Interviewer: The target is a PPPDE domain-containing protein from Hypocreales: MPGETKYKIYVAVHKGDPVDFSKFRHTGLWCVPEDGSSHYYFHVKGLTGAFAFERRKNFDPTTSRTFAKKVRVGKTRHPLTSSELSRQMESVDVLNYDAEFNCQQWVDFALRTLYHAGYLTGEQYDTGLNGMIDATMEAEDEMLA

The starting minibinder is: NPMTDKELYHIIFKANFYVRIVLSMLKKMRAESDEDDEEIDEMIEDLEYIDAILDAMLEELEQ

Structure prediction before any mutation:
Amino acid sequence: MPGETKYKIYVAVHKGDPVDFSKFRHTGLWCVPEDGSSHYYFHVKGLTGAFAFERRKNFDPTTSRTFAKKVRVGKTRHPLTSSELSRQMESVDVLNYDAEFNCQQWVDFALRTLYHAGYLTGEQYDTGLNGMIDATMEAEDEMLA
Amino acid sequence: NPMTDKELYHIIFKANFYVRIVLSMLKKMRAESDEDDEEIDEMIEDLEYIDAILDAMLEELEQ
């Protein structure tokens, strides 16, 4: 179908600031299309109890001042439009009633959503989730405390 | 008052996320150790089993 492409999926991990603890590392999902069209960054933004979904068109998270690591999840199994990709990400619950909910759990939900929609394999989901967790566990200030 | 399937799903999903965090910690400890540590190995195996149970529960709820 016109406008359909496969996306390379990454989890972008950012250092905590002012304190780099694993639980404070921000994460988001970066989707880079194979056909060179617009790429997208998806995450929840805000504070505990007040997170809001945000899509950023043509934002490269590796340029962020706090960027720590890019975790490769894999390529989507099937091509999809940017509209379908966005619809999948918009459908992910934002659990503001849970005081423990954060951006990392949102990315876990987002990866699971892509898995159940058939765009990622179970192995890709596991790789992405484990890679994100391992990257957050590299937080330097937690090791010094 | 019985918990909804959605509430149960989110609790199990969160539990699975934390199990993966503990697994990451234990595997890091094990990889940094020069010695065999049977207790850490057993804990990793137990948590991997729990992870599989939680994943199976999520798959069932997602049907």

Designer: Every structure and change in binding here is predicted by a computational model, not measured.

Interviewer: What does H to Q at position 10 do? The binder's H10 hydrogen-bonds to the target's D93 and Y97 and rests against L95 and F109.

Designer: It brings a large predicted loss. Glutamine keeps only the target's L95 and Y97, so the ring may be better at spanning this partly polar, partly greasy site.

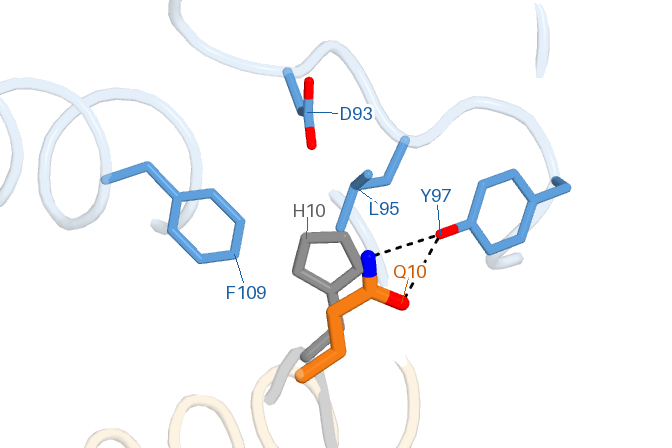
H to Q at position 10, with the old side chain gray, the new one orange, and target residues D93, L95, Y97 and F109 blue. The close-ups each come from a single predicted structure, whose polar contacts are dashed; a bond that most other predictions lack is treated as absent in the text.

Interviewer: How about K to R at position 14 with M to F at position 25? K14 forms salt bridges with the target's D98 and E100, while M25 lies against its M137.

Designer: That mutant ranks lower. Arginine bridges only to D98, though it still touches E100, and phenylalanine hardly meets M137. Either weakened contact could be responsible.

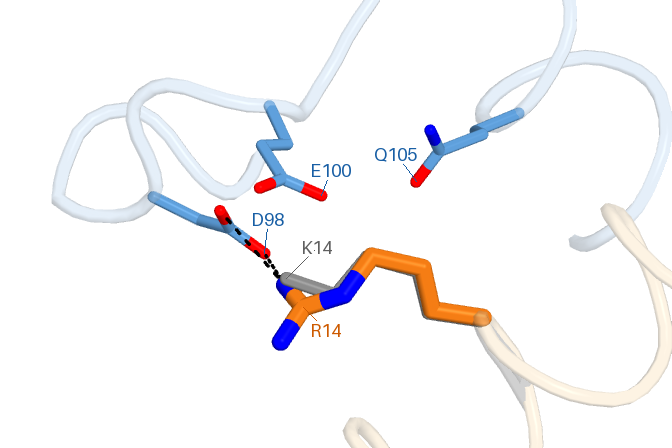
K to R at position 14, with target residues D98, E100 and Q105.

Interviewer: On the binder's second helix, E59 bridges to the target's R112, and both touches and hydrogen-bonds to its Y115. What about E to P at position 59?

Designer: It is expected to hurt badly. No reliable bound arrangement emerges, plausibly because proline both removes the charge and disrupts the helix.

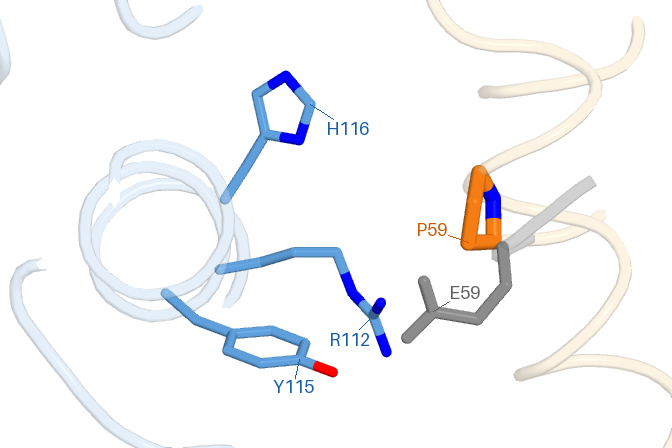
E to P at position 59, with target residues R112, Y115 and H116.

Interviewer: And E to D at position 59, starting from those same contacts?

Designer: It scores below the template. Aspartate holds the target's R112 but loses Y115, perhaps through its shorter reach. The binder's R20 also slips off the target's I133.

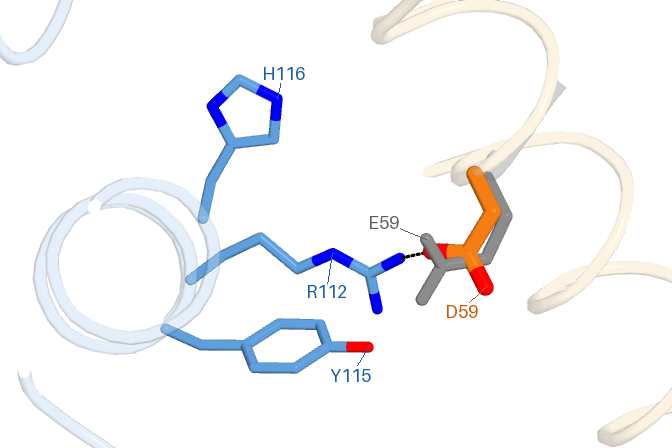
E to D at position 59, with target residues R112, Y115 and H116.

Interviewer: Take H to Y at position 10 with R to K at position 20. H10 sits by the target's D93 and Y97; R20 bridges to its D126, hydrogen-bonds to N130 and lies along L129 and I133.

Designer: The pair ranks far worse. With no trustworthy placement of the binder, contacts cannot tell us which mutation is to blame.

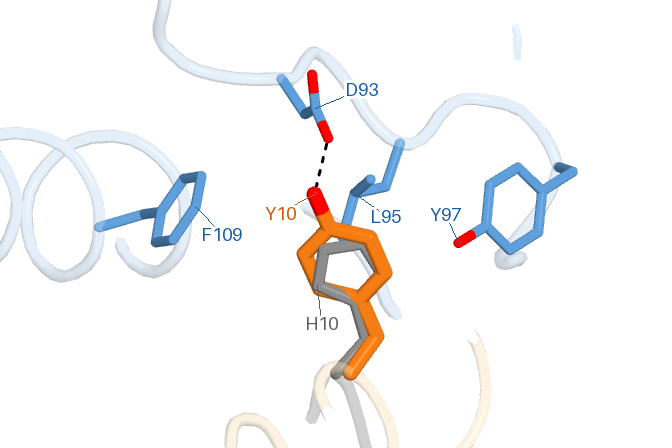
H to Y at position 10, with target residues D93, L95, Y97 and F109.

Interviewer: What of F to M at position 13 with D to Q at position 55? F13 presses against the target's D108, F109 and R112, and D55 bridges to that arginine.

Designer: This is a predicted gain, and it becomes the template. Methionine keeps the same neighbours, glutamine hydrogen-bonds to R112, and the binder's H10 now also leans on the target's D93. A flexible chain may fit better at 13, but neither mutation can be credited alone.

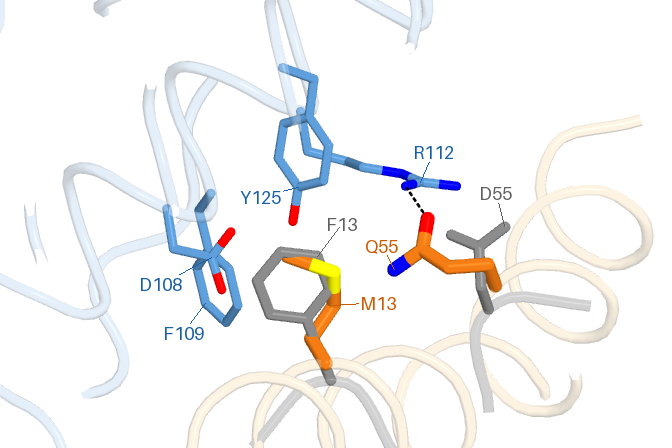
F to M at position 13 and D to Q at position 55, with target residues D108, F109, R112 and Y125.

Interviewer: Next is N to I at position 16 with L to D at position 58. N16 grazes the target's Y125 and L129, and L58 rests on its R112.

Designer: They score far below the template. Isoleucine stays peripheral, while aspartate bridges to the target's R112 and hydrogen-bonds to H116. However, the binder's E59 and E62 lose their bridges to R112, and K14 loses its bridge to the target's E100. Too many acids may be competing for one arginine.

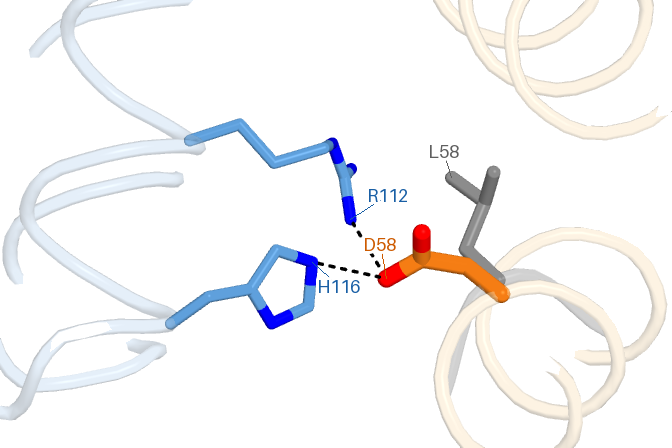
L to D at position 58, with target residues R112 and H116.

Interviewer: What happens with K to M at position 14, where lysine pairs with the target's D98 and E100?

Designer: It ranks higher and is carried into the template. Methionine gives up both salt bridges and nestles against the target's E100, F101, Q105 and F109. Covering those aromatic rings is probably worth more than charge pairs that must compete with water.

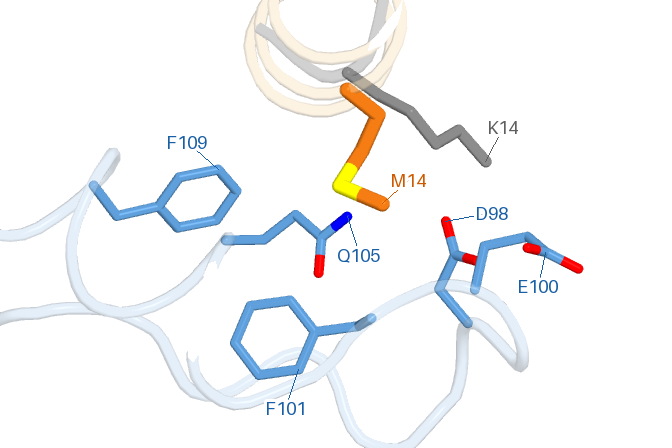
K to M at position 14, with target residues D98, E100, F101, Q105 and F109.

Interviewer: And K to R at position 28? That lysine bridges to the target's D141.

Designer: The ranking hardly moves, so the template stays. Arginine keeps the bridge and adds contact with the target's M137, which apparently contributes little.

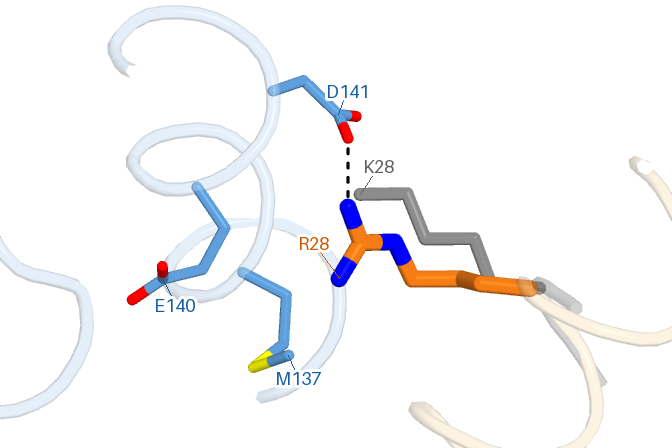
K to R at position 28, with target residues M137, E140 and D141.

Interviewer: Its neighbour K27 has no steady target contact. What does K to R at position 27 do?

Designer: It scores about level and is not kept. Arginine only brushes the target's N130, probably too lightly to matter.

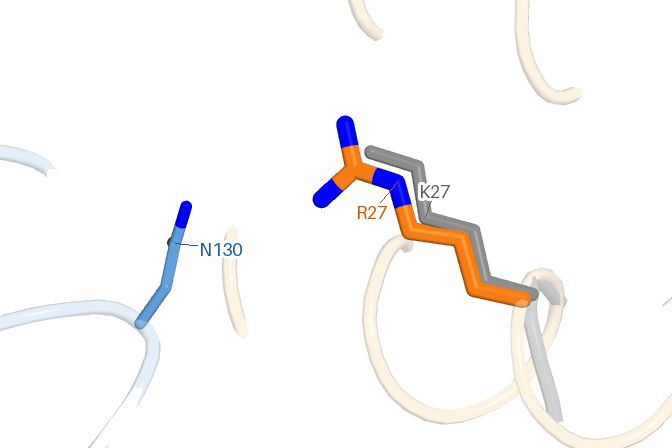
K to R at position 27, with target residue N130.

Interviewer: Consider K to Y at position 28 with E to N at position 59. The lysine holds the target's D141, and the glutamate its R112 and Y115.

Designer: Together they are expected to hurt. Tyrosine merely skims the target's M143, and asparagine has just a hydrogen bond to R112. Losing both salt bridges and Y115 is the likely cost, though each mutation's share is unclear.

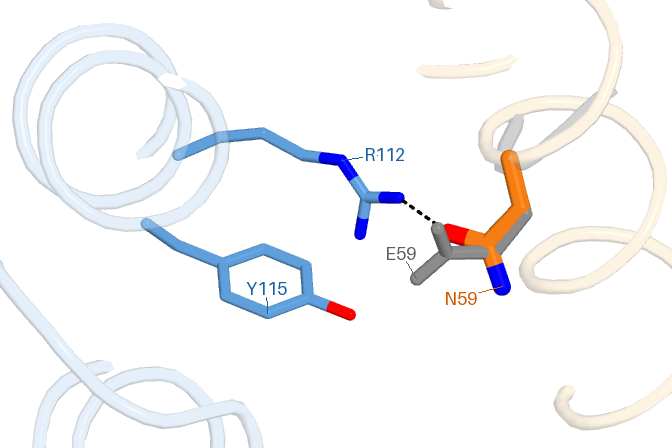
E to N at position 59, with target residues R112 and Y115.

Interviewer: What about H to Q at position 10 on this template, with K to R at position 27? H10 contacts the target's D93, L95, Y97 and F109, while K27 has no regular partner.

Designer: There is little predicted change, and the template stands. Glutamine again misses F109 and keeps L95, but now hydrogen-bonds to both D93 and Y97. Arginine grazes the target's N130. Retaining D93 may explain why glutamine is tolerated here.

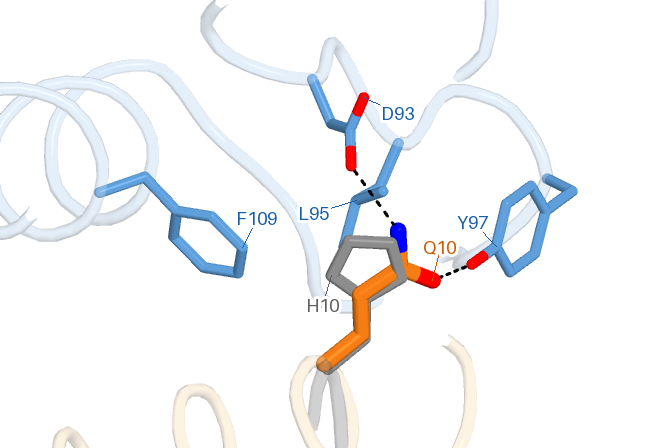
H to Q at position 10, with target residues D93, L95, Y97 and F109.

Interviewer: How does M to A at position 13 fare with E to N at position 59? M13 touches the target's D108, F109 and R112, and E59 its R112 and Y115.

Designer: The predicted loss is large. Alanine reaches only F109, and asparagine only hydrogen-bonds to R112. New contacts from the binder's Y9, F17 and Y18 do not compensate. Alanine probably leaves a hollow, adding to the lost bridge at 59.

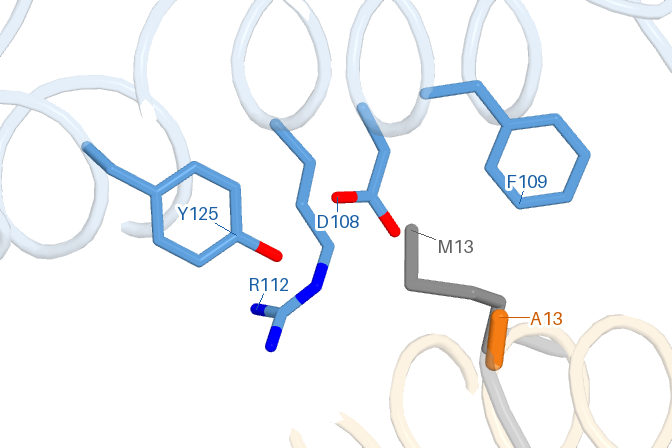
M to A at position 13, with target residues D108, F109, R112 and Y125.

Interviewer: And E to D at position 59 on the present template, where glutamate still holds the target's R112 and Y115?

Designer: It ranks about even and is not adopted. This time aspartate keeps the Y115 hydrogen bond as well as the bridge, which may account for the difference. The binder's E62 also settles against R112.

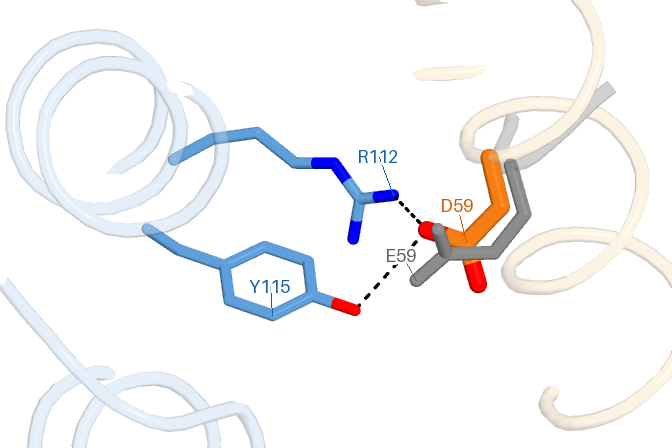
E to D at position 59, with target residues R112 and Y115.

Interviewer: The binder's I21 sits on the target's I133. What about I to V at position 21?

Designer: It is predicted to be neutral, so isoleucine stays. Valine still reaches I133, which seems sufficient, although the binder's Y18 loses a hydrogen bond to the target's E100.

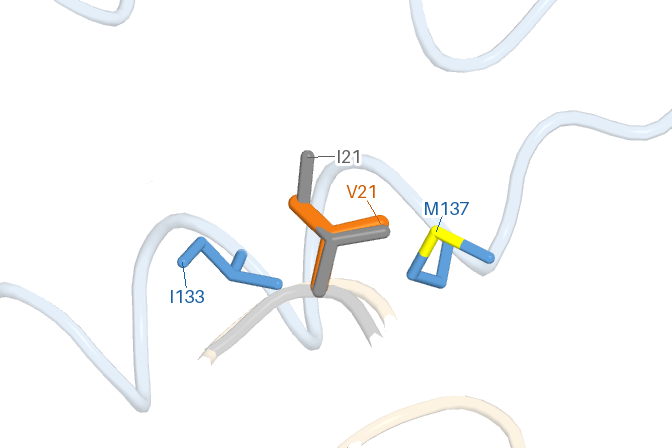
I to V at position 21, with target residues I133 and M137.

Interviewer: Suppose I to V at position 21 joins K to R at position 28, at the contacts with the target's I133 and D141.

Designer: That mutant roughly ties with the template, which is retained. Both contacts survive and arginine adds the target's M137, as with the single mutations.

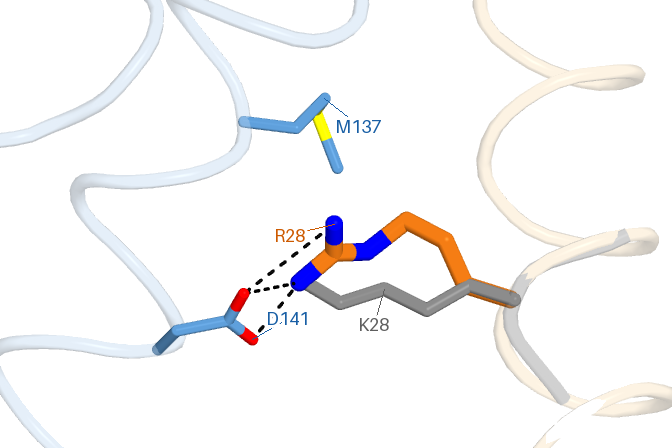
K to R at position 28, with target residues M137 and D141.

Interviewer: What of K to R at position 27 with E to D at position 59? Only the glutamate has steady partners, the target's R112 and Y115.

Designer: It ranks much the same, and neither mutation is kept. Aspartate holds both partners, and arginine brushes the target's N130. The binder's E62 leans on R112 and its D51 nears the target's like-charged D126, with no evident net effect.

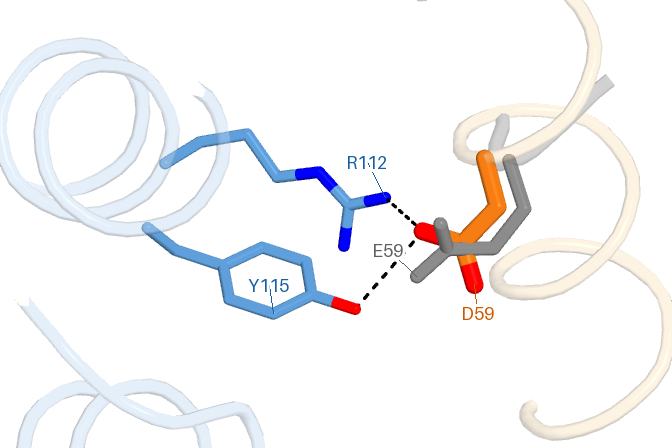
E to D at position 59, with target residues R112 and Y115.

Interviewer: And I to V at position 21 with E to D at position 59, where the template touches the target's I133, R112 and Y115?

Designer: Predicted binding is essentially unchanged, leaving the template in place. All those partners remain, and the binder's E62 again rests on R112. Both shorter side chains apparently reach far enough.

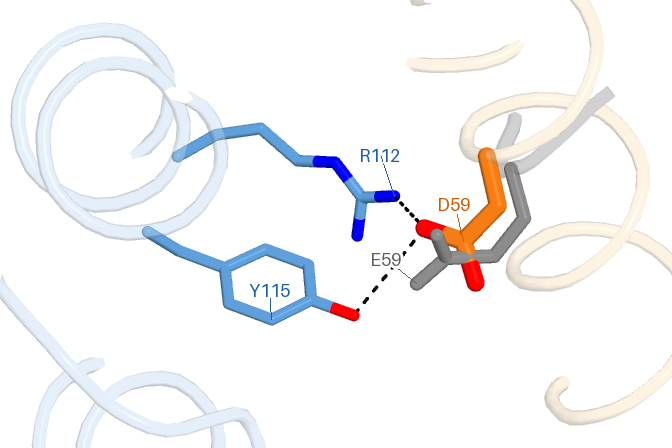
E to D at position 59, with target residues R112 and Y115.

Interviewer: Which design ranks best overall?

Designer: The one carrying F to M at position 13, K to M at position 14 and D to Q at position 55. It scores far above the start, with a confidently predicted interface: NPMTDKELYHIIMMANFYVRIVLSMLKKMRAESDEDDEEIDEMIEDLEYIDAILQAMLEELEQ

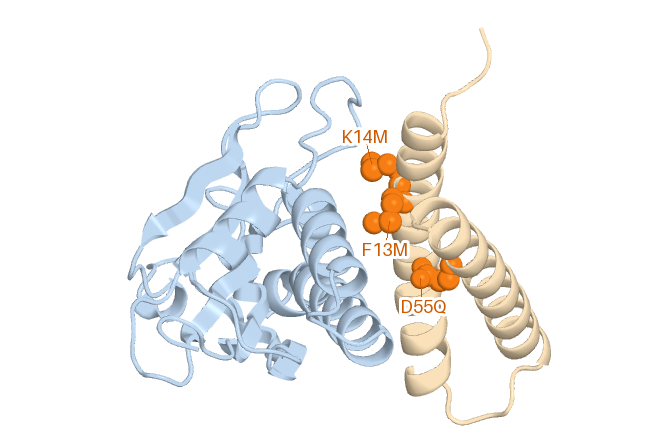
The final complex, with the target pale blue, the binder pale orange and the mutated side chains as orange spheres.

Interviewer: So what does this target want from a binder?

Designer: The predictions favor a nonpolar core on the binder's first helix: methionines at 13 and 14 around the target's F109, F17 and either isoleucine or valine at 21 against its I133, and M25 on its M137. Position 14 gives the clearest lesson, since packing there outranks salt bridges despite the nearby acids.

Polar contacts flank that core. Position 10 does best when it hydrogen-bonds to both D93 and Y97 of the target, which histidine does more consistently than glutamine. The binder's K6, R20 and lysine or arginine at 28 meet the target's D93, D126 and D141, though their separate worth is unresolved.

On the second helix, the favored arrangement surrounds the target's R112 with neutral Q55, nonpolar L58 and acids at 59 and 62. Glutamate at 59 reaches the target's Y115 more dependably than aspartate, and proline there is strongly disfavored. Paired mutations also argue, less directly, against tyrosine at 10, alanine at 13, another acid at 58 and removing the charge at 59.